# Minibinder substitutions against a Rhodobacterales flavin oxidoreductase

Target, a flavin oxidoreductase from Rhodobacterales (possibly one domain of it): MTLTVSIDISTYKKALSQFATGVTVVTCGSEEGPIGITANSFTSVSLEPPLVLWSASKNSKRHDYFANADHFAVHILKKQQMNLCFKFAKPNEGFEEEEWKYNSHGVPILNNCLALFECSFHANYDGGDHTIFLGHVNNFNVSTGDPLVYLKGQYLD

Starting design, a 65-residue minibinder: GATEEDEADFLRLHKLMLEAMEAGDEEKSMEYFDKAIEEYGEIMPPKLLNEFQGDMMDYILMDLN

Modelled complex:
Amino acid sequence: MTLTVSIDISTYKKALSQFATGVTVVTCGSEEGPIGITANSFTSVSLEPPLVLWSASKNSKRHDYFANADHFAVHILKKQQMNLCFKFAKPNEGFEEEEWKYNSHGVPILNNCLALFECSFHANYDGGDHTIFLGHVNNFNVSTGDPLVYLKGQYLD
Amino acid sequence: GATEEDEADFLRLHKLMLEAMEAGDEEKSMEYFDKAIEEYGEIMPPKLLNEFQGDMMDYILMDLN
């Protein structure tokens, strides 16, 4: 049974997209190799302790890798890295032809992103159809460049 | 640059990608996306390419992840 929600999902998504965000690739290690996923749910949480969060759909094939990971990394993408957004949309892809290496905790680290946050798992929370992942930032860096920005500025009225 | 035939084929792939998205067929939507970019990405006018890529970004960020 599928119930009509009290809100129109299409209009709801349109409203959500008015809030401009960056675009990230979040990575973790696994027994099956490097895992990465494109997301725009990143936000800062705390400076002391240094905490960030992001969320992943429970329907994603990559969700359980992150749910079971003790460490992960968040990469803020540059404007010129839109190809990574598309490459990491697919499971088991994206690391080909990109320069990356494992950090000391087995987390894949992509080269040349605008910012990097290397995190240990802090907590997760049920977010309905998503899991919210809270990370404690152990290392970070920032480089120069312009961010890749997601903003749906057109309406189909 | 792109011919009228090239643009027509690109727009057909765009429509197929959107239909696959509506059907919930993630794998097929990605296949149409990849095919269109591989065949036409370097020759398509920026306006058509930007709309195509924007629709895929919307799908990835709002629907899949």

The site combined a largely hydrophobic helical patch of the target (M82, C85, F86, A89) with nearby T38, A39, N40 and Y150. Target lysines K13, K90 and K152 offered partners for acidic side chains. The binder made most of its contacts through helix 3, with support from helix 2 and its C-terminal residue. All structures and binding changes described here were computed, and none was measured in an experiment.

## 1. D58Q

D58, in binder helix 3, hydrogen-bonded to target Y150 and formed a salt bridge with target K152. Predicted binding after D58Q remained comparable, and the starting design stayed as the current lead.

Q58 lay against Y150 with neither polar interaction, while binder N65 gained a hydrogen bond to target R62. The salt bridge may have been worth little, as is common where water competes for the charges.

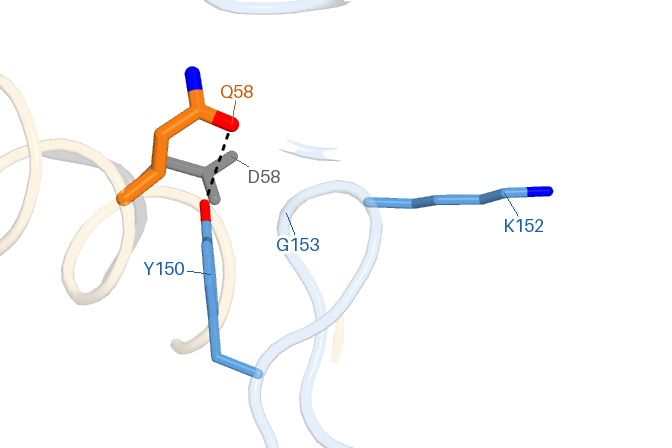
D58Q beside target Y150, K152 and G153, with the old side chain in gray, the new one in orange and target residues in blue. The close-ups each come from a single predicted structure, whose polar contacts are dashed; a bond that most other predictions lack is treated as absent in the text.

## 2. M30E+M57Y+I60F

In binder helix 2, M30 rested on target A89 and K90. In helix 3, M57 touched target M82, C85 and Y150, and I60 touched target T38, F86 and A89. Incorporating M30E+M57Y+I60F was predicted to reduce affinity sharply, and the variant was dropped.

It could not be placed on the target with confidence. Crowding by two new rings, or a charge beside a nonpolar surface, might have been responsible.

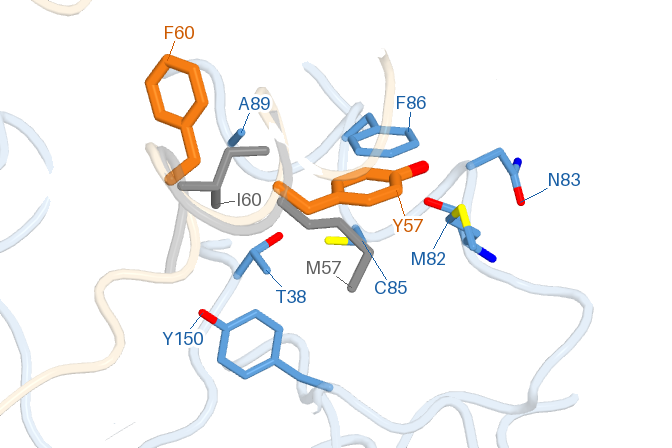
M57Y and I60F laid onto the earlier design's pose, near target M82, C85, F86, A89 and Y150.

## 3. M57L

Binder M57, which lay against target M82, C85 and Y150, became leucine. No effect on affinity was expected from M57L, so methionine stayed.

L57 kept C85 and Y150 but no longer reached M82, and binder M62 lost contact with target Y150. A shorter hydrophobic side chain apparently covered enough of this patch.

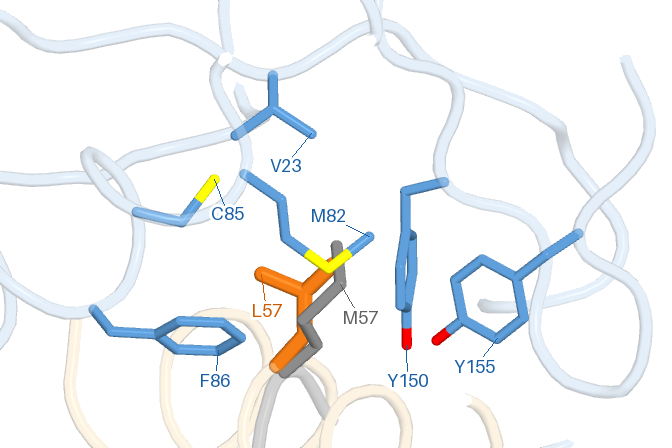
M57L with target M82, C85, F86 and Y150.

## 4. L61F

Binder L61, in helix 3, sat against target A39, N40 and Y150. In the model, L61F seemed to help binding, and the variant became the current lead.

F61 kept those partners and added target V23, T38 and C85. Nearby, binder M62 gained target S17, while binder M57 and I60 lost target M82 and T38, respectively. The broad ring probably filled a pocket that leucine had only partly occupied.

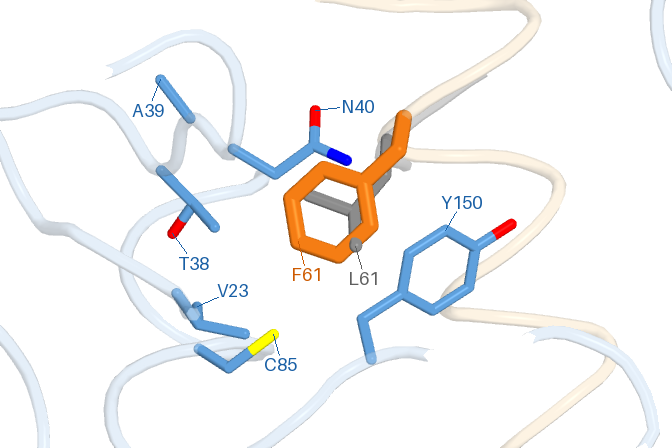
L61F among target V23, T38, A39, N40, C85 and Y150.

## 5. N65D

The binder's last residue, N65, touched target I37 and made hydrogen bonds involving backbone atoms with target T38, S57 and H130. Modelled binding after N65D remained comparable, and the substitution was not kept.

D65 retained only the bond to H130. Binder M62 gained a backbone hydrogen bond to target K13 and lost target L16. Chain ends are often mobile, which may have limited the value of the asparagine's bonds.

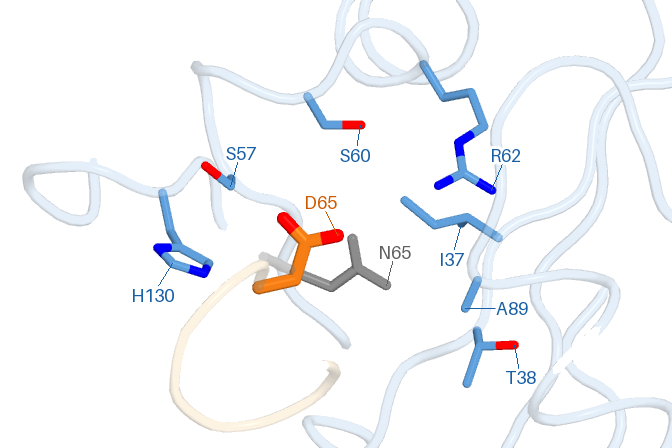
N65D near target I37, T38, S57 and H130.

## 6. M30L+D55P+L64G

Binder M30 now leaned on target K90. In helix 3, D55 had no stable target contact and L64 only grazed target S57. Incorporating M30L+D55P+L64G was predicted to reduce affinity greatly, leaving the current lead unchanged.

No reliable bound arrangement emerged. Proline interrupts helical hydrogen bonding and glycine loosens the backbone, so damage to helix 3 was a plausible cause, although the substitutions were not tested separately.

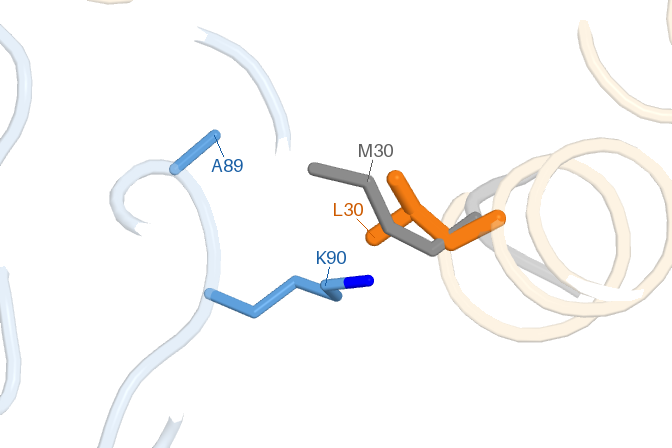
M30L beside target A89 and K90.

## 7. E51R

Binder E51, in helix 3, made no lasting contact with the target. The computed effect of E51R on affinity was beneficial, and it joined L61F in the current lead.

R51 only brushed target Y155. Binder M57 regained target M82, binder M62 traded target L16 for a backbone hydrogen bond to target K13, and binder N65 lost target I37 and T38. These shifts did not clearly explain the gain. Reducing the negative charge of a very acidic binder may have helped.

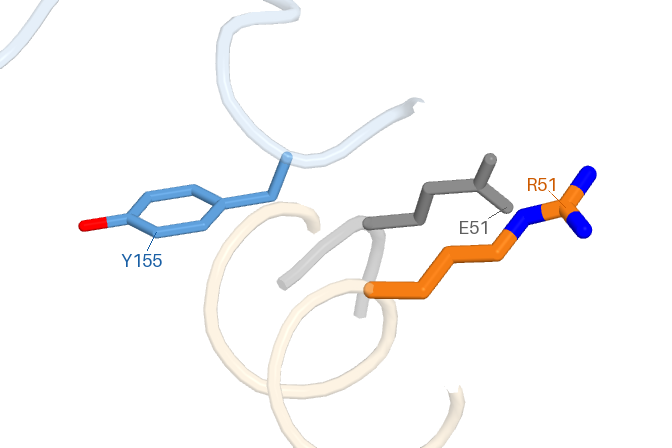
E51R beside target Y155.

## 8. D34Y+R51E+D58Q

Binder D34, in helix 2, formed a salt bridge with target K90. Binder R51 skimmed target Y155, and binder D58 engaged target Y150 and K152. In the prediction, D34Y+R51E+D58Q seemed to hurt binding badly, and the variant was set aside.

Y34 hydrogen-bonded to the backbone of target F86, E51 had no steady partner, and Q58 rested on Y150. Among other shifts, binder F61 lost target C85. Undoing E51R probably contributed, and losing both salt bridges may have cost more than D58Q had alone.

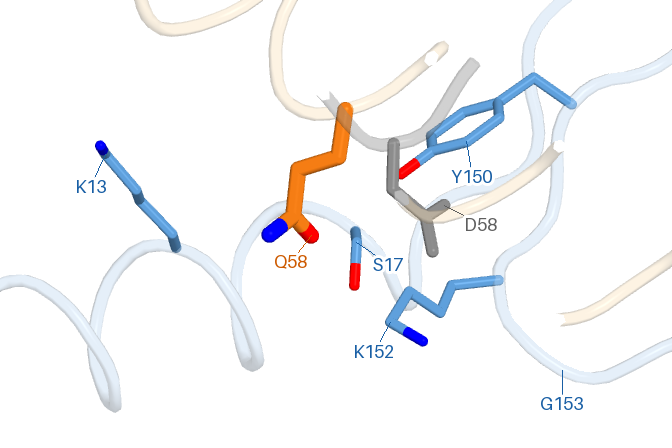
D58Q with target K13, S17, Y150 and K152.

## 9. F33H

Binder F33, in helix 2, lay against target F86. Predicted binding after F33H deteriorated, so phenylalanine was retained.

H33 still touched F86, and binder N65 recovered its hydrogen bond to the backbone of target T38. The smaller, more polar histidine ring was probably a poorer partner for F86, even with the contact preserved.

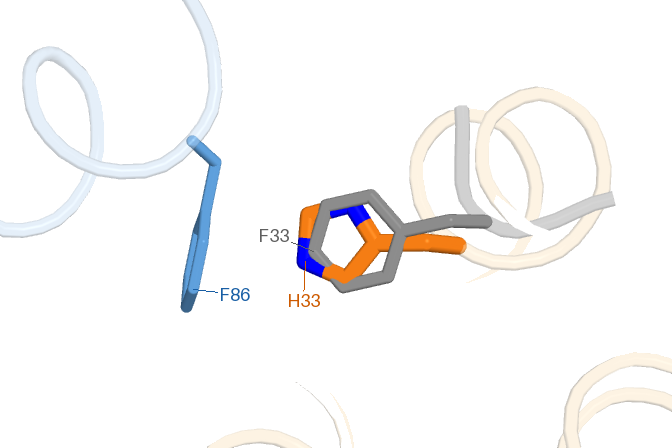
F33H beside target F86.

## 10. R51L+Q53W+I60F

All three positions lay in binder helix 3, where R51 grazed target Y155, Q53 touched target M82 and F86, and I60 touched target F86 and A89. Incorporating R51L+Q53W+I60F was expected to reduce affinity severely, and the current lead stood.

The model settled on no dependable complex. Larger rings may have crowded F86, on top of the loss of arginine. I60F was shared with variant 2, which made it a suspect without isolating it.

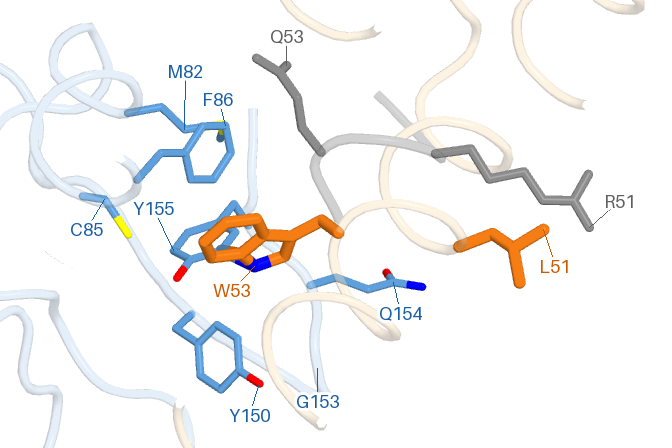
Q53W and R51L near target M82, F86, Y150 and Y155.

## 11. F61M

The ring of binder F61 contacted target V23, T38, A39, N40, C85 and Y150. The predicted effect of F61M on affinity was detrimental, and F61 stayed.

M61 lost A39 and C85, and binder M62 lost its backbone hydrogen bond to target K13, though binder I60 and N65 regained target T38. Flexible methionine reached much of the pocket but presumably filled it less well than a rigid ring.

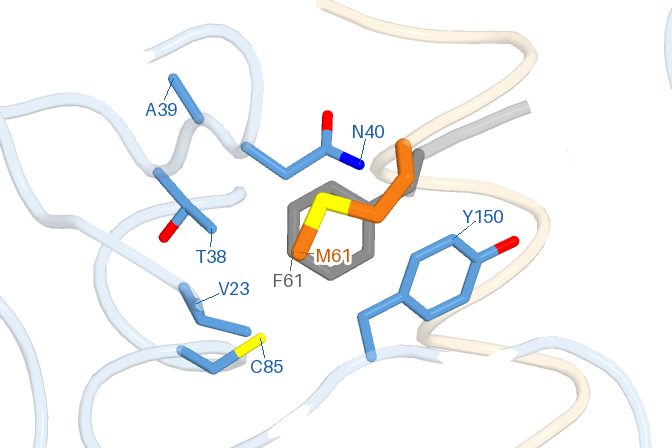
F61M among target V23, T38, A39, N40, C85 and Y150.

## 12. E26F+M30F+D63E

In binder helix 2, E26 scarcely reached target A89, and M30 rested on target A89 and K90. In helix 3, D63 formed a salt bridge with target K13. As modelled, E26F+M30F+D63E seemed to help binding, and all three substitutions entered the current lead.

F26 lay against target K90 and P91, F30 covered A89 and K90, and E63 kept the salt bridge. A proline ring and the hydrocarbon stem of a lysine both offer nonpolar surface, so wider aromatic packing was a plausible reason. This variant alone could not apportion the credit.

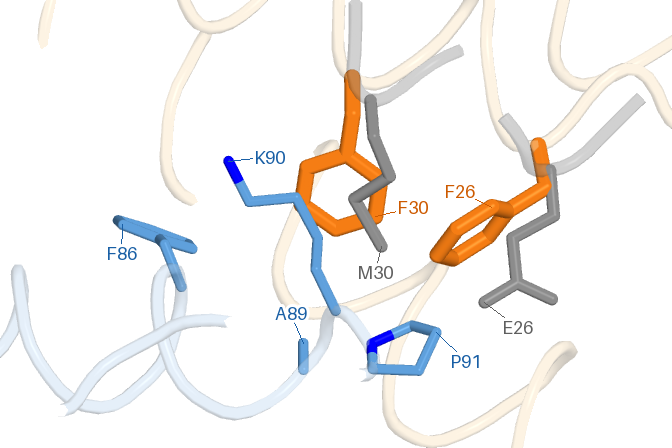
M30F and E26F near target F86, A89, K90 and P91.

## 13. R51A+M57Y+F61L

In the current lead, R51 rested on target L156, M57 touched target M82, C85, F86 and Y150, and F61 occupied its pocket. Computed binding after R51A+M57Y+F61L deteriorated sharply, and none of the three was kept.

A51 had no steady contact, and L61 reached only target V23, N40 and Y150. Y57 lost F86 but added target V23, L148, V149 and Y155, with a hydrogen bond to the V149 backbone. Whatever those contacts were worth, they apparently could not offset the removal of R51 and F61.

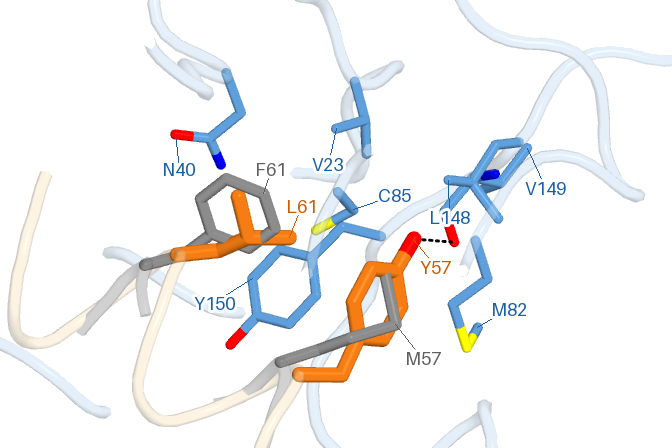
M57Y and F61L with target V23, N40, C85, V149 and Y150.

## 14. E63M

Binder E63, near the end of helix 3, was paired with target K13. Incorporating E63M was predicted to reduce affinity, so glutamate remained.

M63 made only glancing contact with K13. Methionine is similar in length to glutamate but uncharged, which pointed to the lost salt bridge as the likely cause.

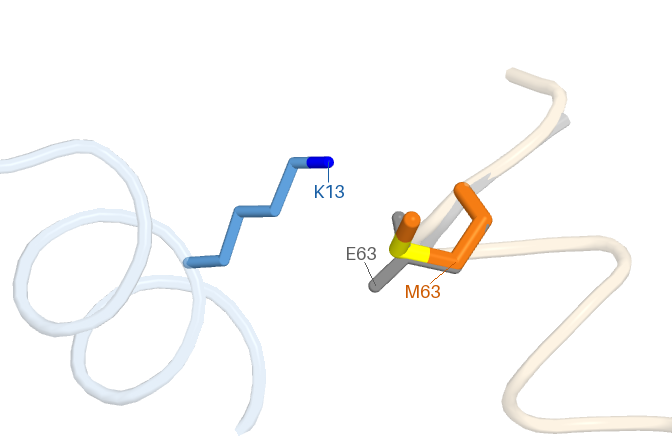
E63M beside target K13.

## 15. D34W+Q53F+N65Q

Binder D34 was paired with target K90, binder Q53 touched target M82 and F86, and binder N65 now only brushed target H130. The expected effect of D34W+Q53F+N65Q on affinity was detrimental, and the variant was dropped.

W34 lay on target F86 and K87, F53 kept the glutamine's partners, and Q65 grazed target S57 and H130. Binder E27 took over the salt bridge to K90, while binder M57 lost M82. Removing D34 or adding bulk around F86 could each have contributed.

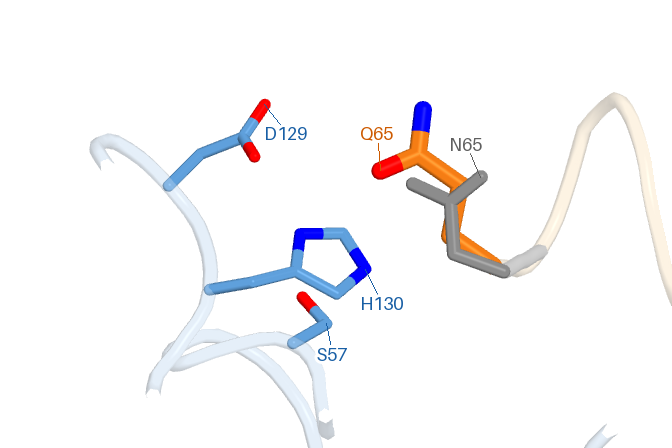
N65Q near target S57, D129 and H130.

## 16. E63D

Binder E63, the salt-bridge partner of target K13, was returned to aspartate. In the model, E63D seemed binding-neutral, and the current lead kept E63.

D63 made the same salt bridge. Together with E63M, this suggested that charge mattered more than length here. It also implied that the gain in variant 12 came from one or both phenylalanines.

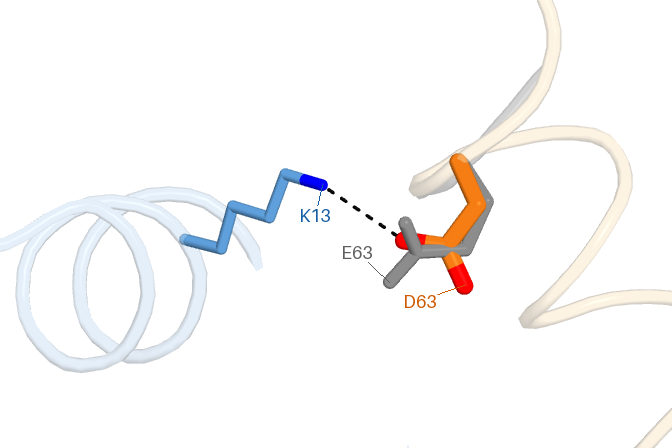
E63D beside target K13.

## 17. R51M

Binder R51, which lay against target L156, became methionine. Predicted binding after R51M deteriorated, and arginine was retained.

M51 settled against target Y155 instead. Arginine had now outperformed both an acidic and a long nonpolar side chain, consistent with a benefit from positive charge, although no salt bridge to the target appeared to explain it.

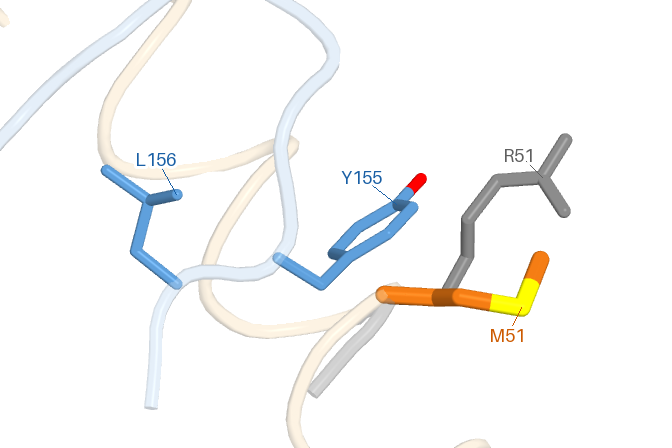
R51M near target Y155 and L156.

## 18. F61L

Binder F61, surrounded by target V23, T38, A39, N40, C85 and Y150, was returned to leucine. Incorporating F61L was predicted to reduce affinity greatly, so the ring stayed.

L61 kept only A39, N40 and Y150, and binder M62 lost both target S17 and its backbone hydrogen bond to target K13. Contacts gained by binder M57, I60 and N65 did not compensate. An underfilled pocket was the likely cause, and it could also have accounted for much of the loss in variant 13.

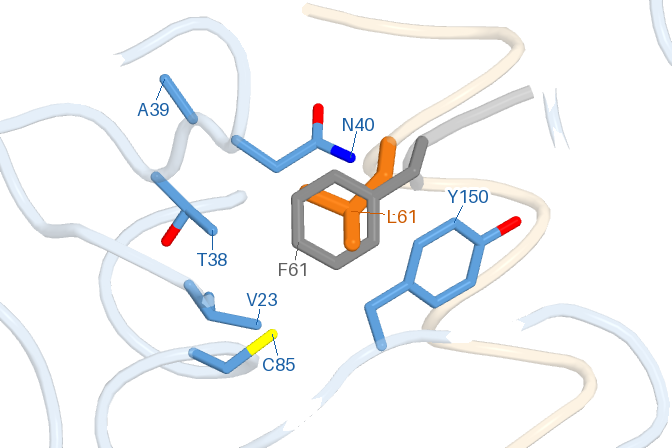
F61L among target V23, T38, A39, N40, C85 and Y150.

## The final design

The best design overall was variant 12, which carried E26F+M30F+E51R+L61F+D63E relative to the start. It was predicted to bind far better than the starting design, and its interface was modelled with confidence.

Final sequence: GATEEDEADFLRLHKLMLEAMEAGDFEKSFEYFDKAIEEYGEIMPPKLLNRFQGDMMDYIFMELN

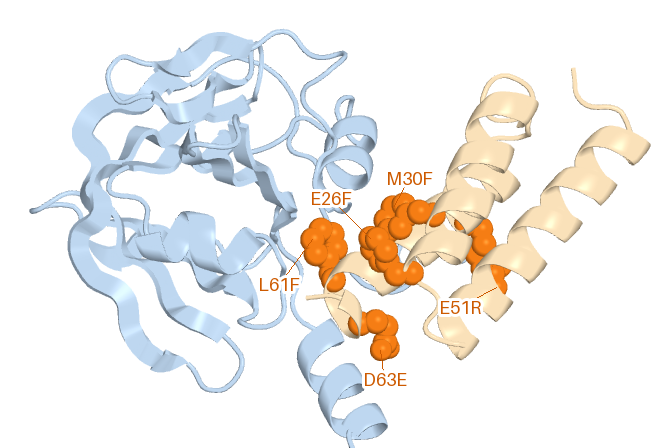
The whole final complex, with the target in pale blue, the binder in pale orange and side chains that differ from the start as orange spheres.

## What this target wants from a binder

The predictions most clearly favored phenylalanine at binder position 61, in the pocket formed by target V23, T38, A39, N40, C85 and Y150. Leucine and methionine both fell short there. Binder F33, Q53, M56, M57 and I60 covered the patch around target F86, with phenylalanine preferred over histidine at 33 and leucine tolerated at 57. Phenylalanines at binder positions 26 and 30, tested only together, were favored over the original residues against target A89, K90 and P91.

Around this hydrophobic center, the predictions favored either acidic residue at binder position 63, facing target K13, and arginine at binder position 51, near target Y155 and L156. The polar contacts of binder D58 and N65 seemed less important, since each position accepted a polar replacement.

The predictions argued against shrinking binder F61, making binder position 33 polar, or removing the charge at 51 or 63. Proline or glycine in helix 3, and large aromatics at binder positions 34, 53 and 60, also appeared in poorly ranked variants, but only alongside other substitutions, so those cautions were less certain.